The target is a DUF892 family protein from Microbacteriaceae, possibly a single domain of it. The site lies on its helices and combines an acidic stretch with a mixed polar and hydrophobic patch. The binder is a 78-residue minibinder. All structures here are computer models, and every binding outcome is a prediction drawn from them rather than a measurement.

Target sequence: MFARFETPEELFAYRLGSALTMENDSLQMLADLEKAALSEDVREMFRHHASQTRDQIDNLHEIFRVLGLTMTEARSPTTKKLVKEGNALLRKADEKLRDDIAVAAALRAEHHEISAYQSLVASARRLHPAQVVHLLSANLEQEQHTSEELAAKAKELARTM

Starting binder sequence: MLEMSKKVKKLIKENGLEVEMEPTTIPRLAIVKVPKSDKEKAKRAYEILESLSDEYKMKVWYLDFDDAYYILARKKLN

The predicted pose of the binder on its target:
Amino acid sequence: MFARFETPEELFAYRLGSALTMENDSLQMLADLEKAALSEDVREMFRHHASQTRDQIDNLHEIFRVLGLTMTEARSPTTKKLVKEGNALLRKADEKLRDDIAVAAALRAEHHEISAYQSLVASARRLHPAQVVHLLSANLEQEQHTSEELAAKAKELARTM
Amino acid sequence: MLEMSKKVKKLIKENGLEVEMEPTTIPRLAIVKVPKSDKEKAKRAYEILESLSDEYKMKVWYLDFDDAYYILARKKLN
Repeated sequence: MFARFETPEELFAYRLGSALTMENDSLQMLADLEKAALSEDVREMFRHHASQTRDQIDNLHEIFRVLGLTMTEARSPTTKKLVKEGNALLRKADEKLRDDIAVAAALRAEHHEISAYQSLVASARRLHPAQVVHLLSANLEQEQHTSEELAAKAKELARTM
Repeated sequence: MLEMSKKVKKLIKENGLEVEMEPTTIPRLAIVKVPKSDKEKAKRAYEILESLSDEYKMKVWYLDFDDAYYILARKKLN
């Protein structure tokens, strides 16, 4: 059953829960992409981003605590669907294309995460104390940096294929 | 001022820089606030904390907001 929202605060709390699901799904995605990737530098990139994702989940936990919210995951199917699409390509592709496909899948997921955090930051600026805005902005900044690294790797892989 | 805020302010001072801490209710978090007029101080504070991040088991972020620069340091759980 879908939640019904009466206030901006209720929508924010739901979105915070959706972000938690999104990040947990991203952590699993990064573990799977590490296994699928061929080259060690790409595998290391995914391990590093998994560590950063754990830091971001810790920030979300602190936000739930500060706001007095029960830490509750909410529905967020997008990352799971992106994983399914990436896996379909991996099954169709020669082994030498694995790194390109894995990096592209991760990059799409990062853009979804950037969008989610941009919404949360904008809402938090109106609704919540500065420390909540700061923690969400830290997660957003990390996702933006990660997307730049993945985009650079994607260009490198396209050049050498 | 909570313990993490005191520690971070002291670490930065021991490295030759005096900063203002923004109050927080999160015990594991320190927030340094630097005026937009002093970007070099913000960059230096970030560099000091980042260089100490492994030793003190903390994660450090640099945030460029319209009103100020913020440097966040959050102690890791482990």

The acidic stretch includes the target's Asp55, Asp58 and Glu62, and the mixed patch includes Gln131, His134, Leu135 and Ser137. Each variant is built from the best design so far, called the working design, and compared with it. Substitutions always refer to the binder.

## Variant 1: W61T/L63M/F65D

On the binder's second strand, Trp61 rests against the target's Asn59 and Ala138, Leu63 against His134 and Ser137, and Phe65 against Val133, His134 and Ser137. Is predicted binding diminished in the W61T/L63M/F65D variant?

Result: Yes, greatly. The model finds no reliable placement for the binder. Trading two aromatic rings for small polar groups probably removes too much packing surface, though the three effects cannot be separated.

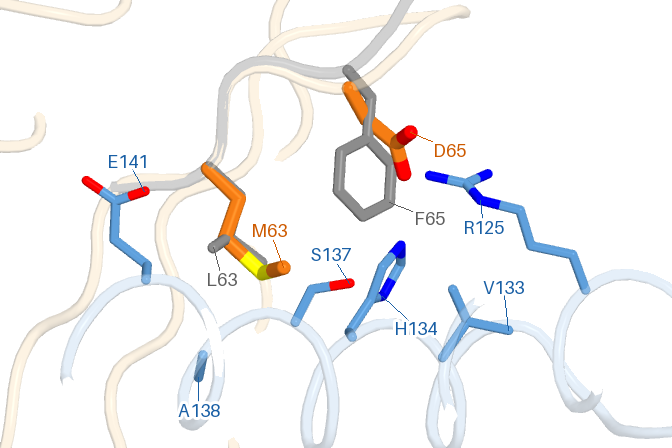
L63M and F65D laid onto the earlier design's pose near the target's His134 and Ser137, with old side chains gray, new ones orange and target residues blue. Here and below, any dashes link polar atoms that lie close in one sampled model; some don't hold up in repeat predictions, and the text doesn't count them.

## Variant 2: L2S/F65L/L77R

The binder's Leu2 has no steady target contact, Phe65 lies against Val133, His134 and Ser137, and Leu77, in the final loop, grazes Asp58. Does L2S/F65L/L77R make this a weaker binder in the model?

Result: No, a stronger one, and it becomes the working design. Ser2 stays clear of the target, and Leu65 only brushes His134 and Ser137. Arg77 packs against Asp58 and forms salt bridges with Asp58 and Glu62. These charge pairs plausibly outweigh the nearby positive charge of the target's Arg65, although L77R is not tested alone.

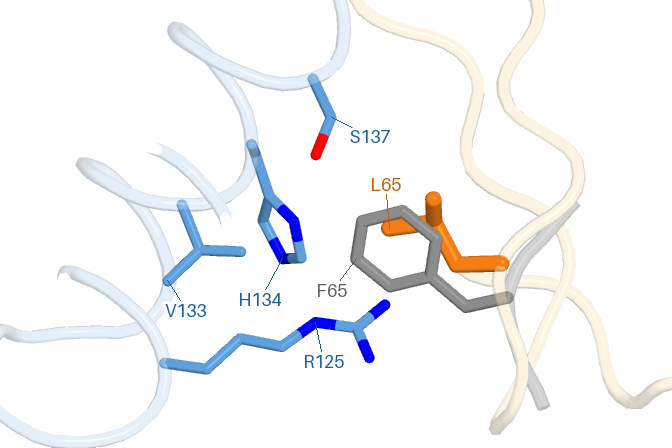
F65L beside the target's Arg125, Val133, His134 and Ser137.

## Variant 3: Y70H/L72F/R74Y

On the binder's third strand, Tyr70 touches the target's His134, and Leu72 touches His134 and Leu135. Arg74 pairs with Asp55 and Asp58 and hydrogen-bonds to Asn59 and the Asp55 backbone. After Y70H/L72F/R74Y, does predicted binding go down?

Result: Yes, it goes far down, with no dependable pose. Tyrosine cannot replace arginine's charge, and phenylalanine may crowd the space that leucine fills. Either could contribute.

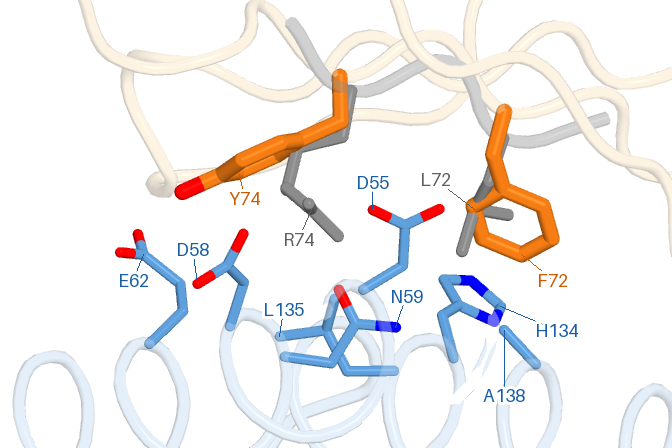
R74Y and L72F with the target's Asp55, Asp58, Asn59, His134 and Leu135.

## Variant 4: T25E/Y62F/R77L

The binder's loop residue Thr25 hydrogen-bonds to the target's Gln131, Tyr62 skims Glu141, and Arg77 pairs with Asp58 and Glu62. What happens to modelled binding when the binder carries T25E/Y62F/R77L?

Result: It deteriorates sharply. Glu25 hardly reaches Gln131, Leu77 only grazes Asp58, and Phe62 still skims Glu141. The binder's Ile26 also loses its packing against Glu62. Giving up both hydrogen bonds and salt bridges is the likely cost.

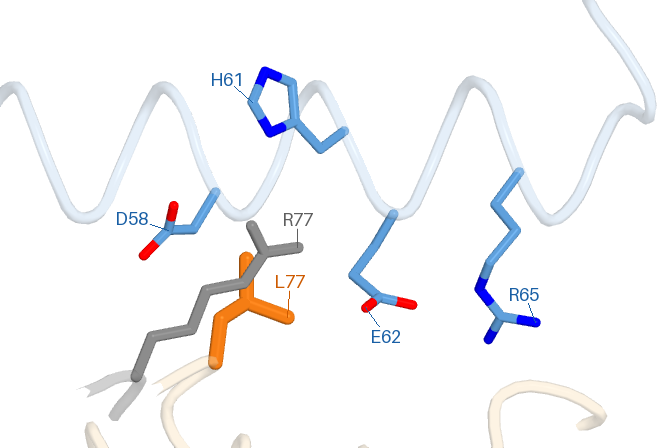
R77L facing the target's Asp58, His61, Glu62 and Arg65.

## Variant 5: L29A/L63A/D66N

Leu29, on the binder's first strand, meets the target's Leu135. Leu63 spans His134, Ser137, Ala138 and Glu141, while Asp66, in a loop, forms a salt bridge with Arg125. How is predicted binding affected by L29A/L63A/D66N?

Result: Very negatively, and no convincing complex emerges. The alanines probably leave gaps in the hydrophobic packing, while asparagine removes a charge partner for Arg125.

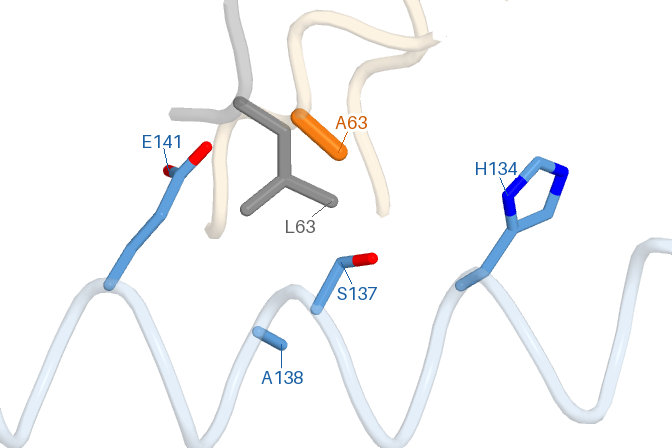
L63A near the target's His134, Ser137, Ala138 and Glu141.

## Variant 6: L29M/D66S/L72K

The binder's Leu29 and Leu72 both contact the target's Leu135, with Leu72 also touching His134. Asp66 pairs with Arg125. How does L29M/D66S/L72K alter modelled recognition of the target?

Result: Recognition worsens greatly, and the binder has no trustworthy pose. Lysine at position 72 is a natural suspect, because burying a charge against leucine is costly, but the other substitutions may share the blame.

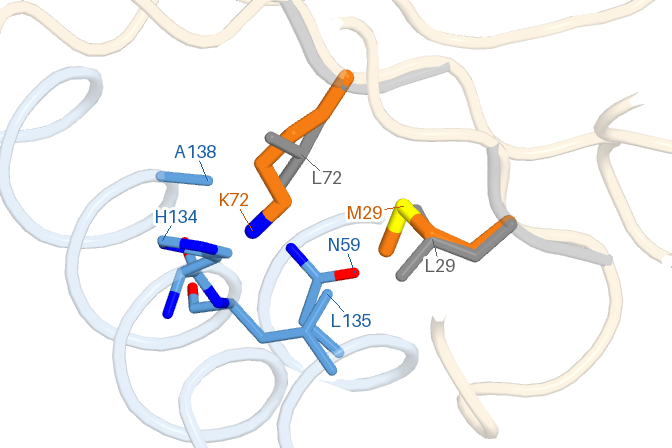
L72K and L29M laid onto the earlier design's pose beside the target's His134 and Leu135.

## Variant 7: D64N

Asp64, on the binder's second strand, makes no lasting contact with the target. Is predicted binding diminished in the D64N variant?

Result: No, it is about the same, and the working design is kept. Asn64 makes no lasting contact either, so the charge here seems to matter little.

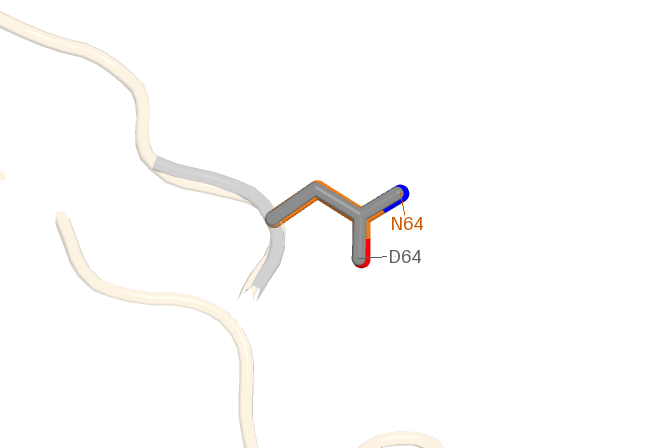
D64N, with no target residue close enough to be drawn.

## Variant 8: I26M

The binder's loop residue Ile26 nestles against the target's Glu62, Val66 and Gln131. Is I26M expected to make this a weaker binder?

Result: Yes, weaker. Met26 keeps Val66 and Gln131 and reaches Leu135, but leaves Glu62. The binder's Ile31 gains contact with Gln131. Despite these additions, a flexible, unbranched chain appears to suit this spot less well than compact isoleucine.

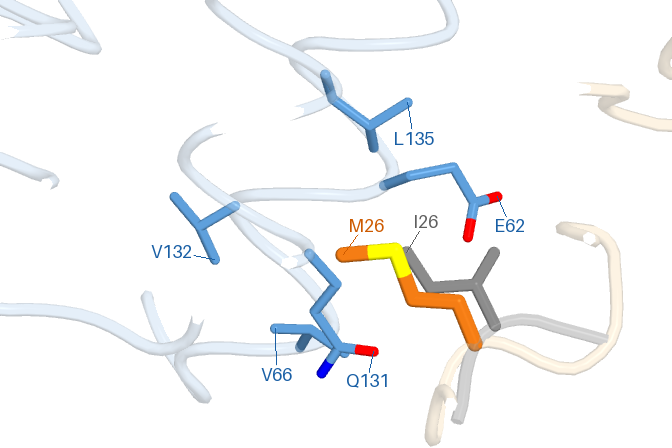
I26M among the target's Glu62, Val66, Gln131 and Leu135.

## Variant 9: L63Q/K76R/R77M

The binder's Leu63 covers the target's His134, Ser137, Ala138 and Glu141. Lys76 lightly touches Asp55, and Arg77 pairs with Asp58 and Glu62. With L63Q/K76R/R77M, does computed binding fall?

Result: Yes, steeply. Gln63 hydrogen-bonds to His134 and packs only against Glu141, Arg76 gains a salt bridge with Asp55, and Met77 touches Asp58 without any charge pairing. The binder's Leu72 also loses Leu135. The new polar contacts apparently cannot repay the lost packing and salt bridges.

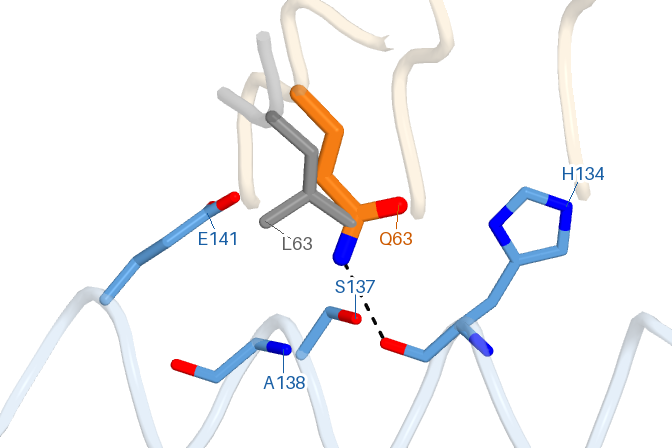
L63Q beside the target's His134, Ser137, Ala138 and Glu141.

## Variant 10: K59L

Lys59, on the binder's second strand, leans against the target's Asp55 without forming a salt bridge. What happens to predicted binding when the binder carries K59L?

Result: It stays roughly level, and the substitution is not carried forward. Leu59 leans against Asp55 too, suggesting that lysine contributes here through its carbon chain more than its charge.

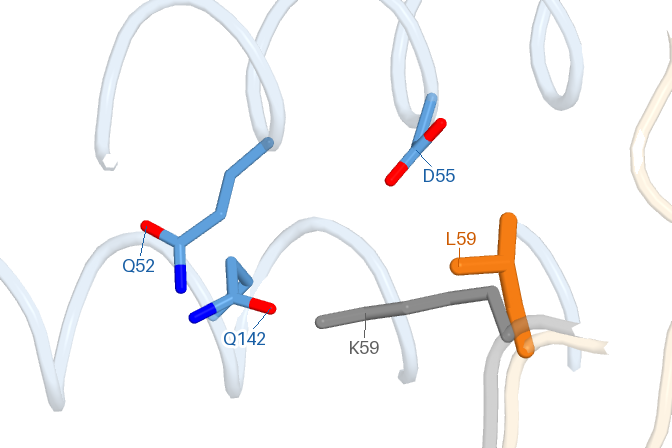
K59L near the target's Gln52, Asp55 and Gln142.

## Variant 11: T24V

The binder's loop residue Thr24 hydrogen-bonds to the target's Gln131. How is modelled binding affected by T24V?

Result: Positively, and this becomes the working design. Valine has threonine's shape, with a methyl in place of the hydroxyl, and it packs against Gln131. The binder's Ile26 gains a backbone hydrogen bond to Gln131, and Ile31 now touches that residue too. The loop probably settles more snugly, making up for the lost bond.

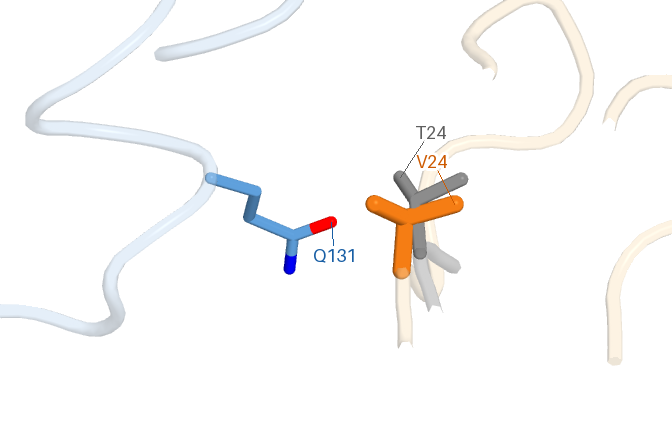
T24V next to the target's Gln131.

## Variant 12: I26F/L29M/I31L

The binder's Ile26 contacts the target's Glu62, Val66 and Gln131. On the first strand, Leu29 meets Leu135, and Ile31 meets Gln131 and His134. How does I26F/L29M/I31L alter predicted recognition?

Result: Recognition becomes much worse. Phe26 and Leu31 no longer pack against Gln131, although the backbone bond from position 26 survives and Met29 now reaches Gln131. The binder's Glu22 loses its hydrogen bond to His134, while Arg77 gains one to His61. All three replacements are hydrophobic, so shape is the likelier problem.

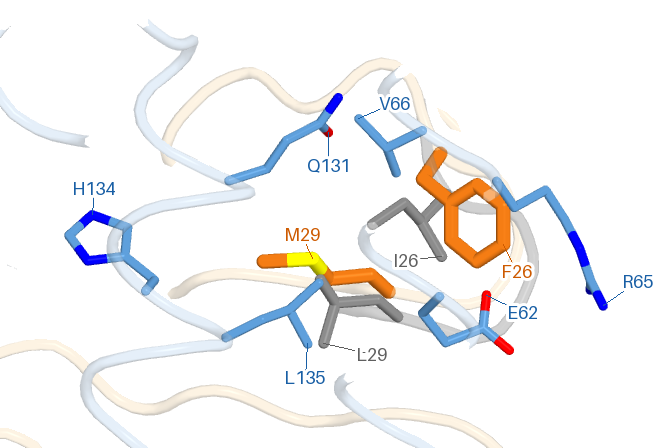
I26F and L29M with the target's Glu62, Val66, Gln131 and Leu135.

## Variant 13: L29Q

The binder's Leu29 makes a leucine-to-leucine contact with the target's Leu135. Is computed binding diminished in the L29Q variant?

Result: Yes, severely, and the model cannot place the binder with confidence. This substitution stands alone, so position 29 clearly matters to the prediction. A polar amide probably pays to shed water and gets no hydrogen bond from the Leu135 side chain in return.

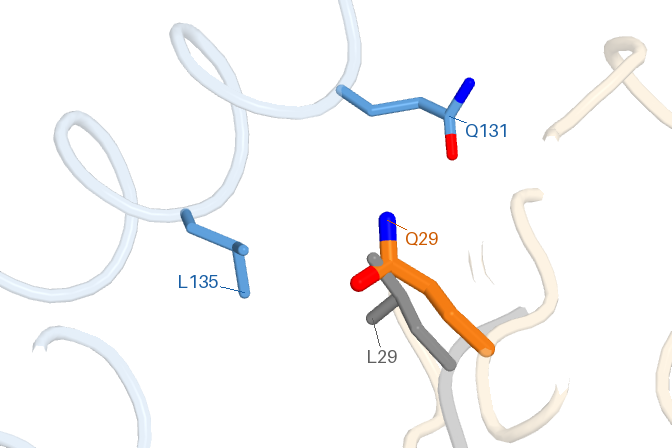
L29Q near the target's Gln131 and Leu135.

## Variant 14: L63A/Y70F/R74S

The binder's Leu63 lies against the target's His134, Ser137 and Ala138, and Tyr70 against His134. Arg74 engages Asp55, Asp58 and Asn59. Does L63A/Y70F/R74S make this a weaker binder in the model?

Result: Yes, far weaker, with no reliable pose. Phenylalanine preserves the ring at position 70, so the shortened side chains at 63 and 74 are the more plausible causes.

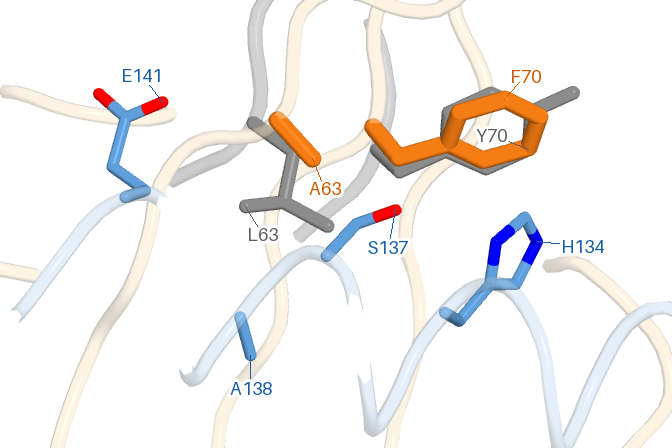
L63A and Y70F beside the target's His134, Ser137, Ala138 and Glu141.

## Variant 15: V24A/L65W/K75G

The binder's Val24 packs against the target's Gln131. Leu65 brushes Arg125, His134 and Ser137, and Lys75, on the third strand, brushes Asp58. After V24A/L65W/K75G, does predicted binding go down?

Result: Yes, a long way. Ala24 scarcely reaches Gln131 and Gly75 has no steady contact, while Trp65 packs against Arg125 and Ser137. Lost packing at 24 and a strand loosened by glycine may outweigh whatever the large ring adds.

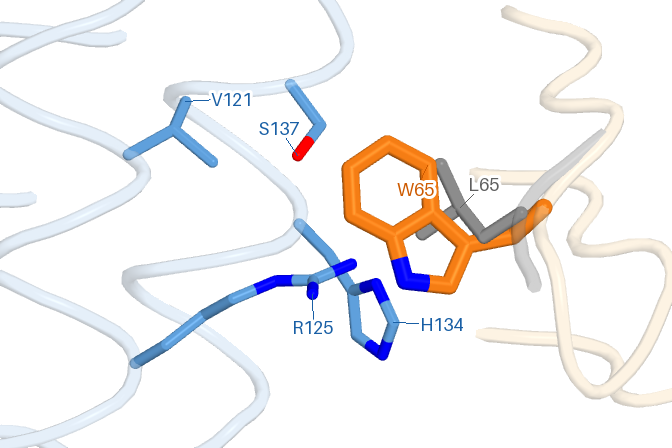
L65W near the target's Val121, Arg125, His134 and Ser137.

## Variant 16: K9L/I12V/I31V

Lys9 and Ile12, in the binder's first helix, have no steady target contact. Ile31 touches the target's Gln131 and His134. What happens to modelled binding when the binder carries K9L/I12V/I31V?

Result: It improves, and this becomes the working design. Leu9 and Val12 remain off the interface, and Val31 keeps only His134. The contacts do not explain the gain, which may come from the binder's internal packing.

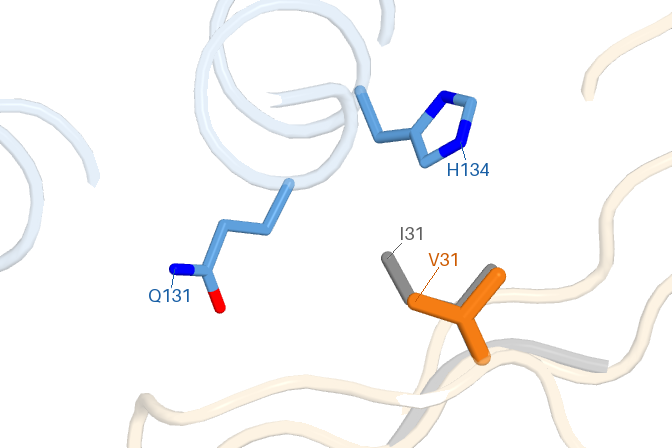
I31V beside the target's Gln131 and His134.

## Variant 17: L63I/L72F/R77S

The binder's Leu63 covers the target's His134, Ser137, Ala138 and Glu141, Leu72 touches His134 and Leu135, and Arg77 pairs with Asp58 and Glu62. How is predicted binding affected by L63I/L72F/R77S?

Result: Very negatively, leaving no credible pose. Serine cannot form salt bridges, and the two reshaped hydrophobic side chains may fit poorly around His134. Their separate effects are unknown.

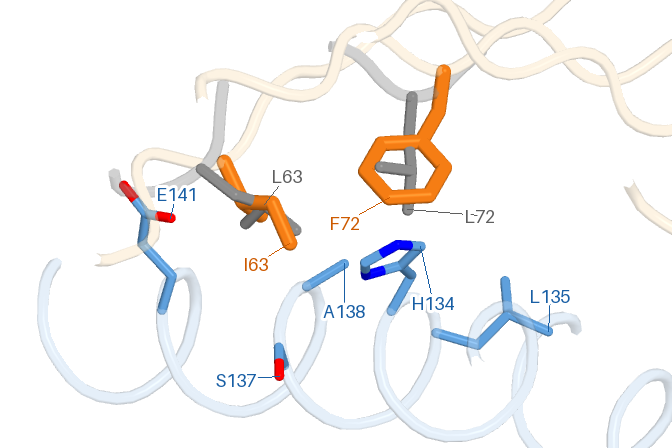
L63I and L72F with the target's His134, Leu135, Ser137, Ala138 and Glu141.

## Variant 18: V24H/I26N/R28N

Along one binder loop, Val24 meets the target's Gln131, Ile26 meets Glu62, Val66 and Gln131, and Arg28 forms salt bridges with Asp58 and Glu62. How does V24H/I26N/R28N alter modelled recognition?

Result: Recognition worsens. His24 makes no steady contact, Asn26 hydrogen-bonds to Glu62, Arg65 and Gln131, and Asn28 bonds to Glu62. The binder's Leu29 and Arg77 pick up packing, but Thr25 loses its bonds to Gln131 and Val31 leaves His134. The new hydrogen bonds seem a poor trade for the loop's original fit and charge.

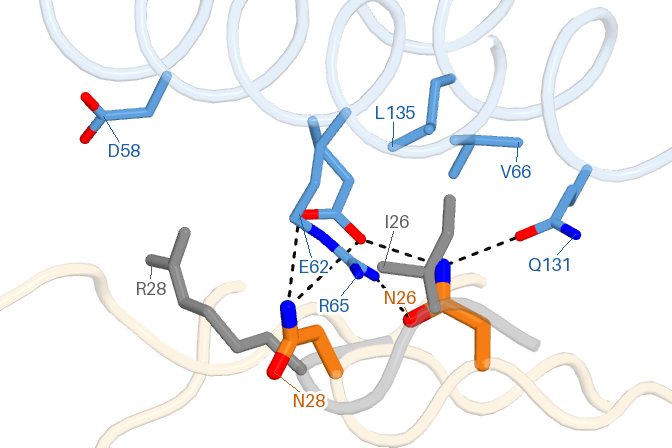
I26N and R28N facing the target's Asp58, Glu62, Arg65, Val66 and Gln131.

## What this target wants

The best design is variant 16, which carries L2S/K9L/I12V/T24V/I31V/F65L/L77R relative to the start. Its modelled interface is confident, and it is predicted to bind far better than the starting binder.

Final binder sequence: MSEMSKKVLKLVKENGLEVEMEPVTIPRLAVVKVPKSDKEKAKRAYEILESLSDEYKMKVWYLDLDDAYYILARKKRN

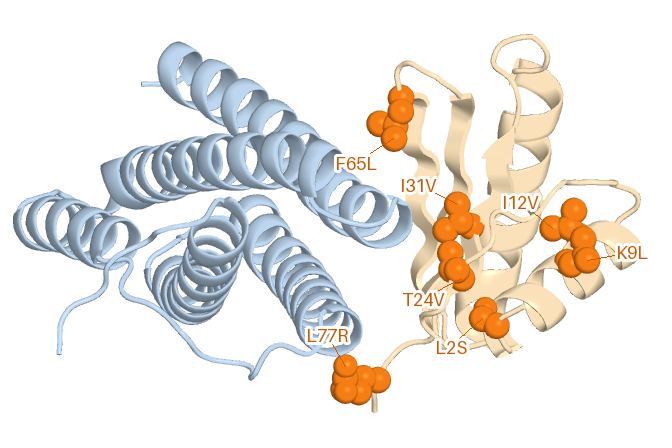
The whole final complex, with the target pale blue, the binder pale orange and side chains that differ from the start shown as orange spheres.

The predictions favor a well-fitted hydrophobic surface over the target's His134 and Leu135, made of the binder's Leu29, Val31, Leu63, Tyr70 and Leu72, with Trp61 alongside at Asn59 and Ala138. Around Gln131, they favor branched side chains at binder positions 24 and 26, with Thr25 supplying hydrogen bonds. Opposite the target's Asp55, Asp58 and Glu62, they favor arginines at binder positions 28, 74 and 77. Single substitutions support the choices at 24, 26 and 29, while the others rest on combined changes.

The models argue against polar or charged replacements for the interface leucines, shrinking those leucines to alanine, and removing the arginines. Even a swap between hydrophobic residues can hurt, as I26M shows, whereas binder positions 59 and 64 tolerate the neutral replacements tried.